Mutating a minibinder against an archaeal Holliday junction resolvase

The target is a Holliday junction resolvase from a Hadesarchaea archaeon, possibly a single domain of the protein. Enzymes of this kind cut the four-way DNA junctions formed during recombination.

Target sequence: MVTPKSRGTRWEYRVAYRFERWGYQWKRSGSSLGSYDLLILRDGRPRFLVSCKKTMGDRLYVPLSEVEELEREARGFGAKPLLCFGFRRTSPLVCEPGKLRKSGGESYRLERGDGEPLDEWLERREGRCRRG

The starting design is a helical minibinder of 63 residues: MSEEEEEEEEELEEAFEELMDELMRKYGPAHERELARAFGEAEDEEDYASRFRILRRLARRLA

Co-folded model of the target and the binder:
Amino acid sequence: MVTPKSRGTRWEYRVAYRFERWGYQWKRSGSSLGSYDLLILRDGRPRFLVSCKKTMGDRLYVPLSEVEELEREARGFGAKPLLCFGFRRTSPLVCEPGKLRKSGGESYRLERGDGEPLDEWLERREGRCRRG
Amino acid sequence: MSEEEEEEEEELEEAFEELMDELMRKYGPAHERELARAFGEAEDEEDYASRFRILRRLARRLA
């Protein structure tokens, strides 16, 4: 039976694979209380700190405090913070914290039209690293 | 797509997710990288027959 925890772990794997396909290494966070789910590295150096969000619904809400913590931890690693998110039957989407839209002042809201496909974001950033 | 085809696809999607959960339960900590790669490759396929084939091949390899 599918559970919310197993869905979250599968989502982390899907996101990690996309980065790996573009030449990155990854580690999952060992802490369920941290602000990030994945540490993304290249050449042994931290590059991104990723929060992974998945819902079967139409909208995701992310508290402002959670995003602020992600940004703070990313600065500690010398990495850029990212939110990688998805909805039912979507490939991973990505949004940088600075492009999030607030909803009611206490959280950010994400919908299918927000962000962009992670593969396209990575392609723009890495260019010729991916075959195809 | 007909309503019957949508129901079949939903059943396939659920079966696919259950197989992934089973593989994570059986092999998760020790084979995390292999699972992530196989899950990503399977999800990139357009049809469920190919998706299941990838996961079943992984299961045989790890057994």

The site is rich in arginine. On the target, helical residues R10, Y13, R14, Y17, R18, E20 and R21 lie alongside strand residues W26 and R28 and loop residues S6, R88 and R89. The binder meets them with its first and second helices.

Nothing here has been tested at the bench, and all structures and effects on binding are a model's predictions. Each candidate is compared with the parent sequence, meaning the best design up to that point. Mutations are always in the binder.

1. What happens when E10D and M20Y in the first helix are combined with L35E in the second? The candidate ranks far worse, and the model cannot place it reliably. In the parent sequence, E10 grazes target R88 and R89, M20 rests against target R10, and L35 against target Y13. Putting a charge where leucine meets an aromatic ring could be costly, but the three mutations cannot be judged separately.

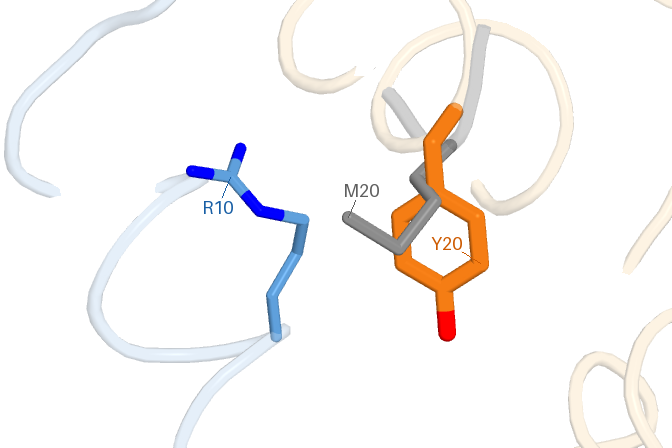
M20Y near target R10, with the candidate laid onto the parent's pose, the old side chain in gray, the new one in orange and target residues in blue. The close-ups each come from a single predicted structure, whose polar contacts are dashed; a bond that most other predictions lack is treated as absent in the text.

2. How does the binder fare with E17K, A36P and E43L? It is a much poorer predicted binder, with no dependable placement. E17 and E43 form salt bridges with target R10 and R14 respectively, which neither lysine nor leucine can do. A36 sits against target Y13 and W26, and proline tends to disrupt a helix. Any of these could contribute.

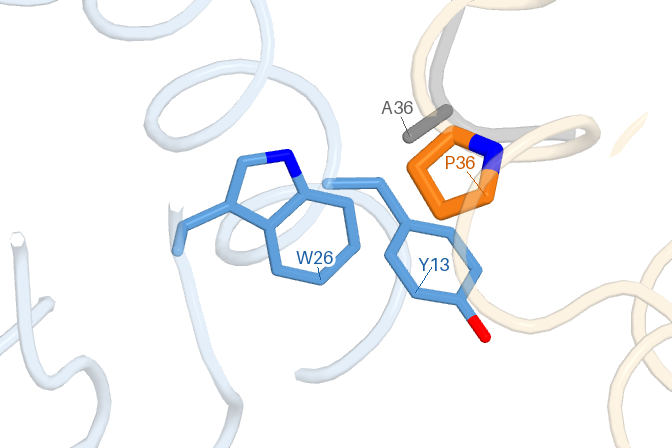
A36P by target Y13 and W26, with the candidate overlaid on the parent's pose.

3. What does M24Y do on its own, in the first helix? The modelled interface deteriorates sharply, leaving the binder's position uncertain. M24 nestles among target S6, T9, R10 and Y13. A rigid, bulky ring may not fit a space that flexible methionine can adapt to.

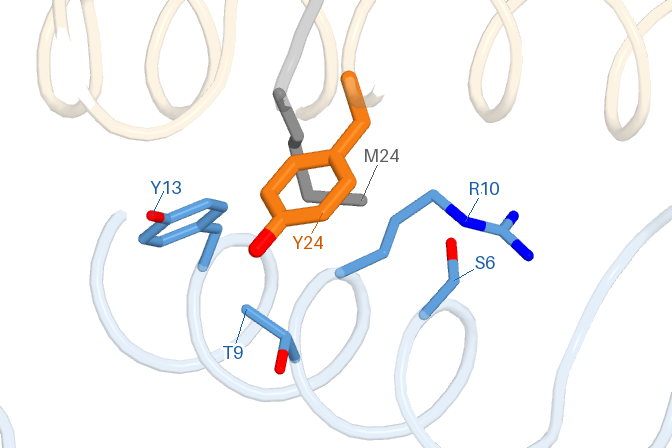
M24Y with target S6, T9, R10 and Y13.

4. And E32K, in the second helix? This ranks far worse, and no trustworthy complex emerges. E32 hydrogen-bonds to target Y13, lies against that ring and target W26, and forms a salt bridge with target R28. Lysine would set a positive charge beside the arginine and cannot accept the hydrogen bond, which probably explains the loss.

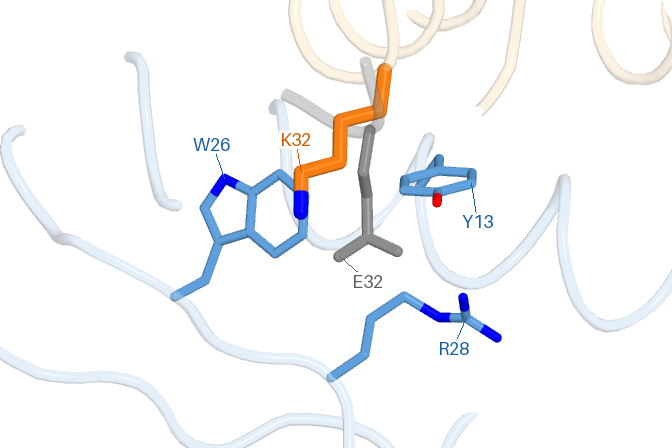
E32K with target Y13, W26 and R28.

5. What comes of E17R, A36N and E43K together? The result is a far poorer predicted binder that the model cannot dock with confidence. The acids paired with target R10 and R14 both become positive, while a larger, polar residue replaces the alanine against target Y13 and W26. Repulsion and crowding are both plausible, though neither is isolated.

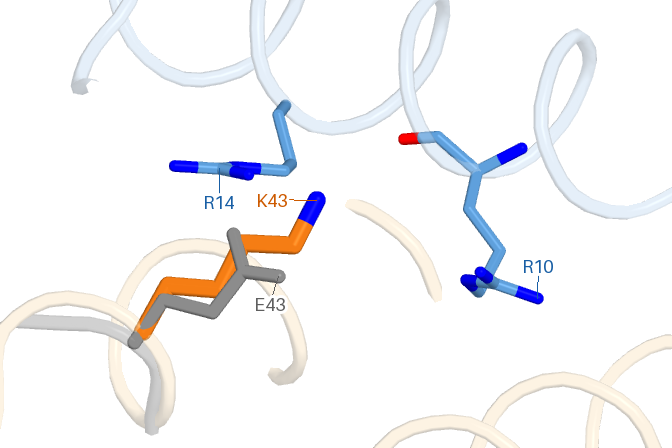
E43K near target R10 and R14, with the candidate superposed on the parent's pose.

6. How does M20F alone affect the design? The modelled interface improves. Methionine touches target R10, whereas phenylalanine reaches both R10 and Y13, and its flat ring likely suits the arginine and the aromatic neighbour. Binder F39 also gains contact with target R10, while binder M24 loses target S6, T9 and R10 but keeps Y13. M20F enters the parent sequence.

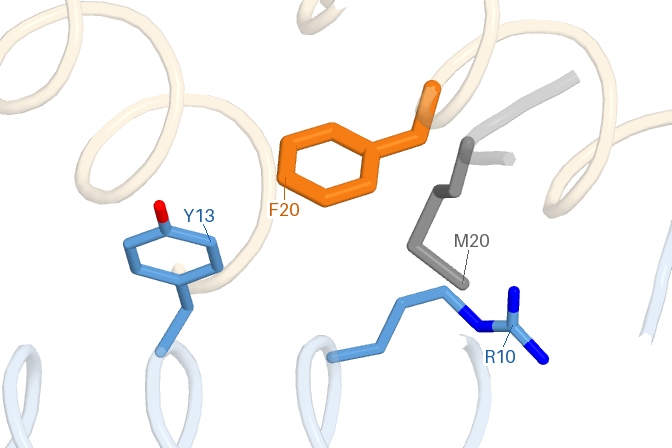
M20F with target R10 and Y13.

7. What is the effect of lengthening a first-helix acid with D21E? The candidate ranks far worse. D21 forms a salt bridge with target R10, but glutamate instead touches target V2 and S6, hydrogen-bonding to S6 and the backbone of T3. Elsewhere, binder E13 and F16 pick up target R10 and binder M1 meets target R89, while binder F39 loses target R10 and binder E32 loses target W26. The shorter acid seems to hold a more favorable arrangement around R10.

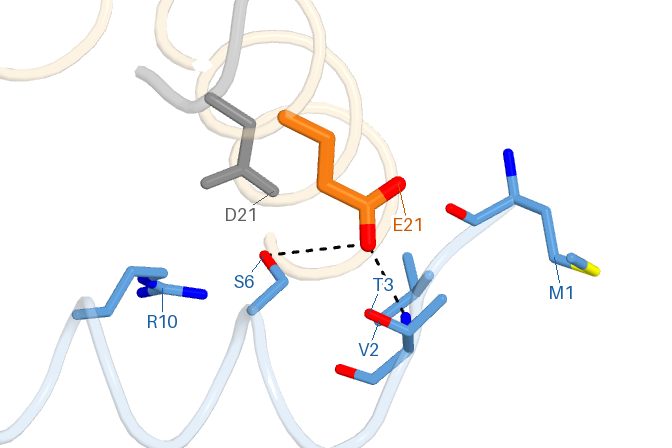
D21E with target M1, V2, T3, S6 and R10.

8. What about E18L, in the same helix? Predicted binding is much poorer. Both glutamate and leucine lie against target V2, so the contacts do not explain the drop. Losing a negative charge near such a basic target is one possibility.

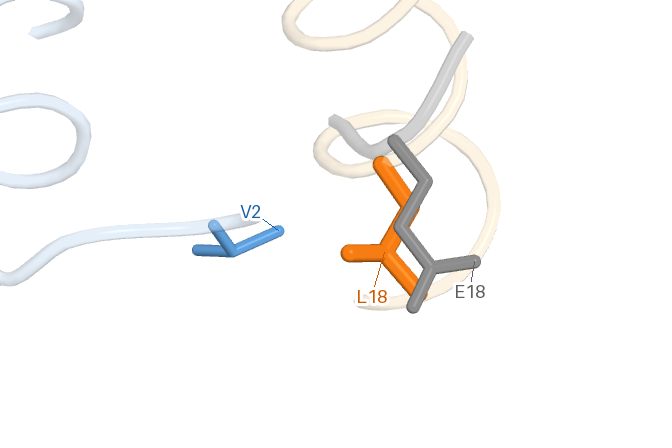
E18L beside target V2.

9. Where do E9P, F39M and D44H take the design? It ranks far worse, with no reliable binding arrangement. The mutations remove the acid that pairs E9 with target R89, the ring that F39 lays against target R10, and the acid that links D44 to target R18 and R21. Proline may also disturb the first helix. Their shares of the loss are unknown.

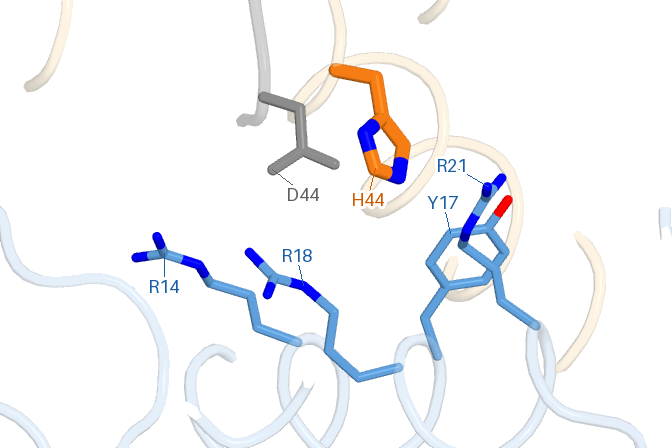
D44H with target R14, Y17, R18 and R21.

10. What follows from exchanging one basic residue for another with R33K? The candidate is a better predicted binder. R33, in the second helix, only brushes target E20 and W26. Lysine settles against W26 and hydrogen-bonds to its backbone, perhaps because the slimmer side chain fits more easily along the strand. R33K joins M20F in the parent sequence.

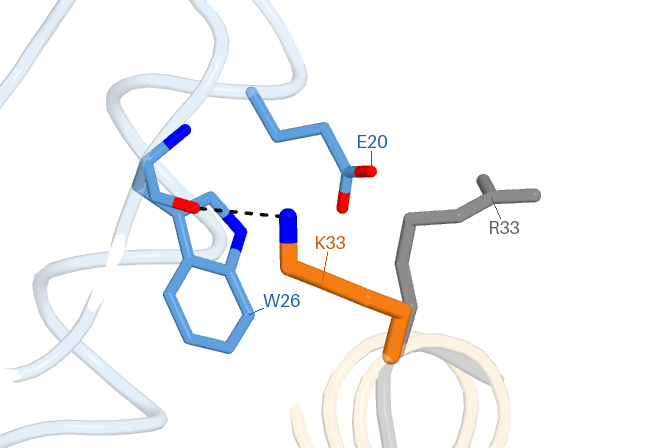
R33K with target E20 and W26.

11. How does E10D perform by itself? The ranking is essentially unchanged. In the current parent sequence, E10 forms a salt bridge with target R88, and aspartate pairs with both R88 and R89. These loop arginines appear to accept either acid, and the added pairing brings no clear gain. The mutation is not kept.

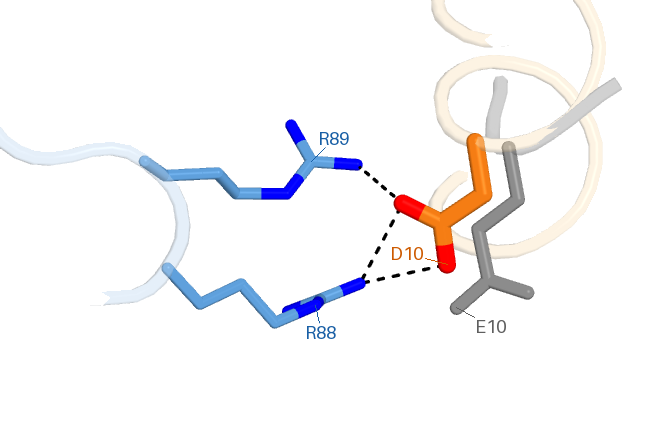
E10D with target R88 and R89.

12. What do E9A, A36I and R37K do as a group? The modelled interface deteriorates greatly, and the binder's placement becomes unreliable. Alanine cannot keep the salt bridge from E9 to target R89, and branched isoleucine may crowd target Y13 and W26. Lysine preserves the charge of R37, but perhaps not its fit against target Y17 or its salt bridge with target E20. No single cause can be picked out.

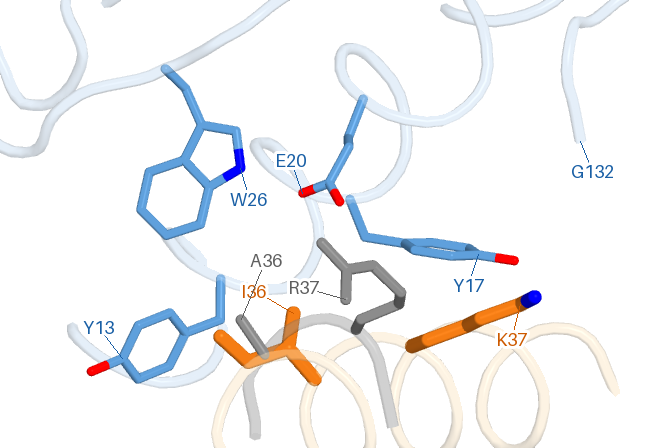
A36I and R37K with target Y13, Y17, E20, W26 and G132.

13. How does the combination of F20L, E32D and A36E turn out? It ranks far worse, and the model finds no convincing complex. All three positions touch target Y13. Leucine removes the ring beside target R10, aspartate may be too short to link target Y13 and R28, and glutamate brings bulk and charge up to target W26. Each is a possible cause.

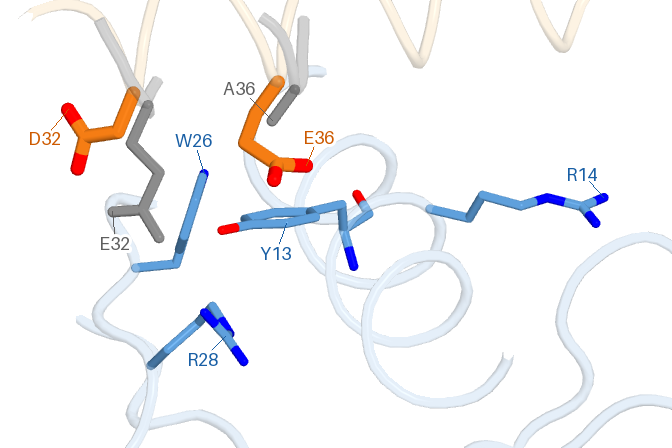
A36E and E32D near target Y13, R14, W26 and R28, with the candidate laid over the parent's pose.

14. What happens with E18I? This is a far poorer predicted binder. E18 now only skims target M1, and isoleucine only skims target V2. Binder E17 gains contact with target V2, while binder F39 loses target R14. These shifts explain little, but since leucine also fares badly here, the glutamate may matter through its overall charge or its support of the helix.

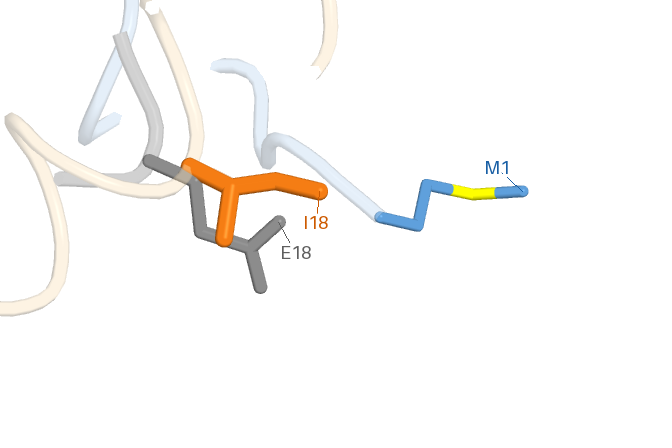
E18I beside target M1.

15. What does adding a methyl group with G40A do? The candidate ranks far worse and cannot be positioned with any certainty. G40, in the second helix, makes only glancing contact with target Y17. Having no side chain may let the helix lie closer to the target.

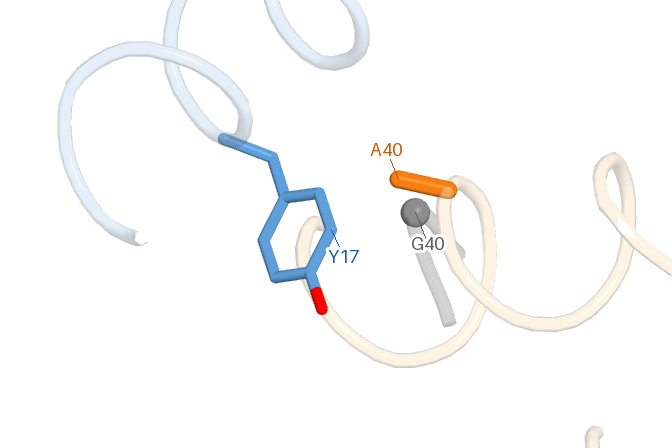
G40A beside target Y17.

16. How does the design respond to M24S? Its modelled interface deteriorates severely, with no dependable docking. M24 rests on target Y13, and small, polar serine would probably leave that ring less covered. Taken with M24Y, this suggests a need for a flexible, nonpolar side chain of moderate size.

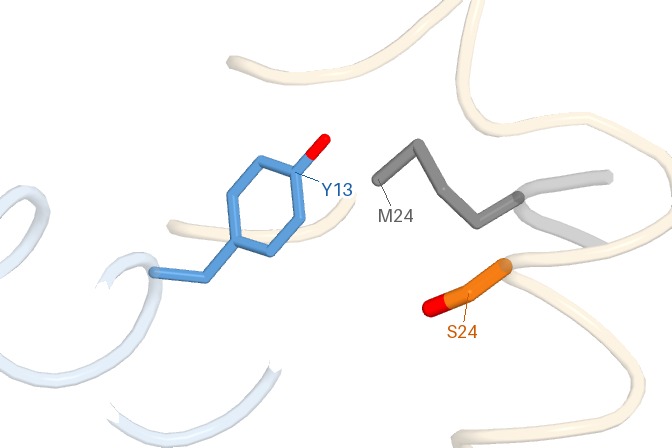
M24S beside target Y13.

17. What results from E17N, F39Y and E43S together? The candidate ranks better. N17 still touches target R10 and S43 still touches target R14, although both salt bridges are gone. Y39 lies against target R10 and R14, as phenylalanine does. Those salt bridges are evidently dispensable in this combination, but the contacts do not explain the gain, and no one mutation can be credited. All three pass into the parent sequence.

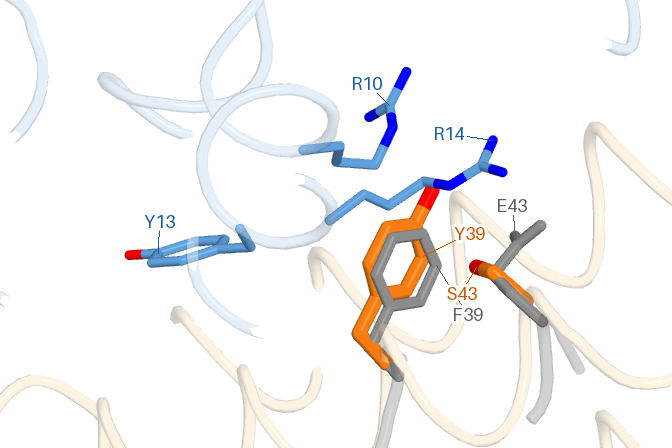
F39Y and E43S with target R10, Y13 and R14.

18. How do E10D, G40A and E41Y fare on this parent sequence? They give a poorer predicted binder. D10 adds target R89 to the pairing with R88, and A40 presses on target R14 and Y17, but Y41 has less contact with target Y17 than glutamate does. Binder E6 gains a salt bridge with target R88 and a backbone hydrogen bond to target R89, while binder D44 loses its salt bridge with target R21. Since E10D alone made little difference earlier, the second-helix mutations are the likelier cause.

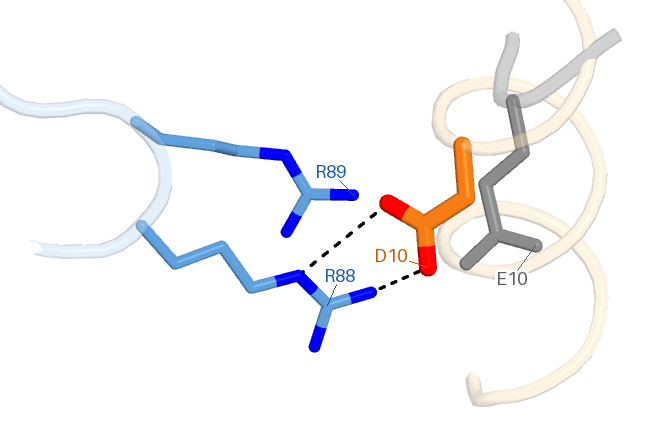
E10D with target R88 and R89.

19. And what does G40A do alone in this background? It ranks worse, though this time the binder can be placed. Alanine sits against target Y17, which glycine hardly reaches. More contact need not mean a better fit: every candidate carrying G40A falls behind its parent, consistent with the methyl group hindering a close approach. Glycine stays.

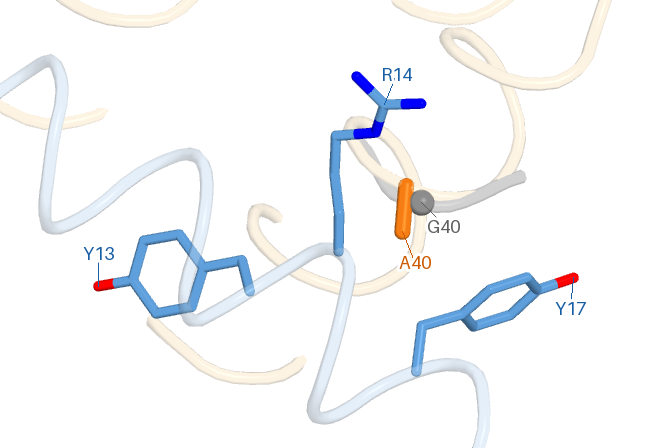
G40A with target Y13, R14 and Y17.

The best design overall is candidate 17, which carries E17N, M20F, R33K, F39Y and E43S. It ranks far better than the starting design, and its interface is predicted with confidence.

Final sequence: MSEEEEEEEEELEEAFNELFDELMRKYGPAHEKELARAYGEASDEEDYASRFRILRRLARRLA

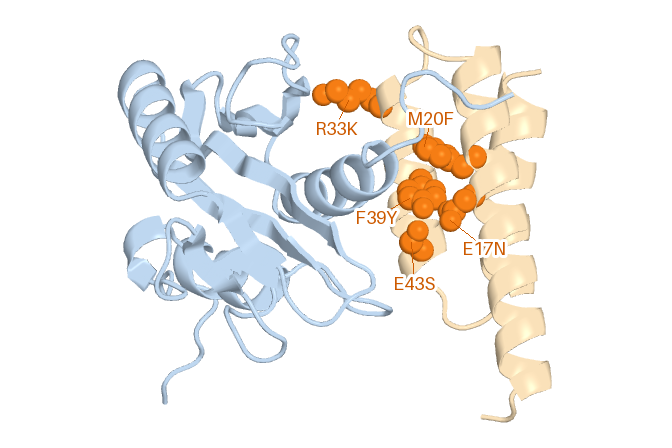
The whole final complex, with the target in pale blue, the binder in pale orange and the side chains that differ from the start as orange spheres.

For this target, the predictions favor close packing around its Y13 and R10. On the binder, that means phenylalanine at 20, flexible methionine at 24 and an aromatic ring at 39, lying against target R10 and R14. Lysine is preferred to arginine at 33, where it meets the side chain and backbone of target W26. Small residues appear to suit the second helix, with glycine at 40 and probably alanine at 36, although 36 is only ever changed alongside other positions.

Acids meet the surrounding arginines. The clearest cases are binder D21 with target R10, and binder E32 with target R28 and Y13. Binder E9, E10 and D44 pair with target R89, R88 and R18/R21 respectively, and binder R37 pairs with target E20, though the individual worth of these links is less certain. Position 10 takes either acid, and positions 17 and 43 can be small, neutral and polar, at least alongside Y39.

The predictions argue against reversing the charge at 32, lengthening the acid at 21, replacing E18 with leucine or isoleucine, placing tyrosine or serine at 24, and adding even a methyl group at 40.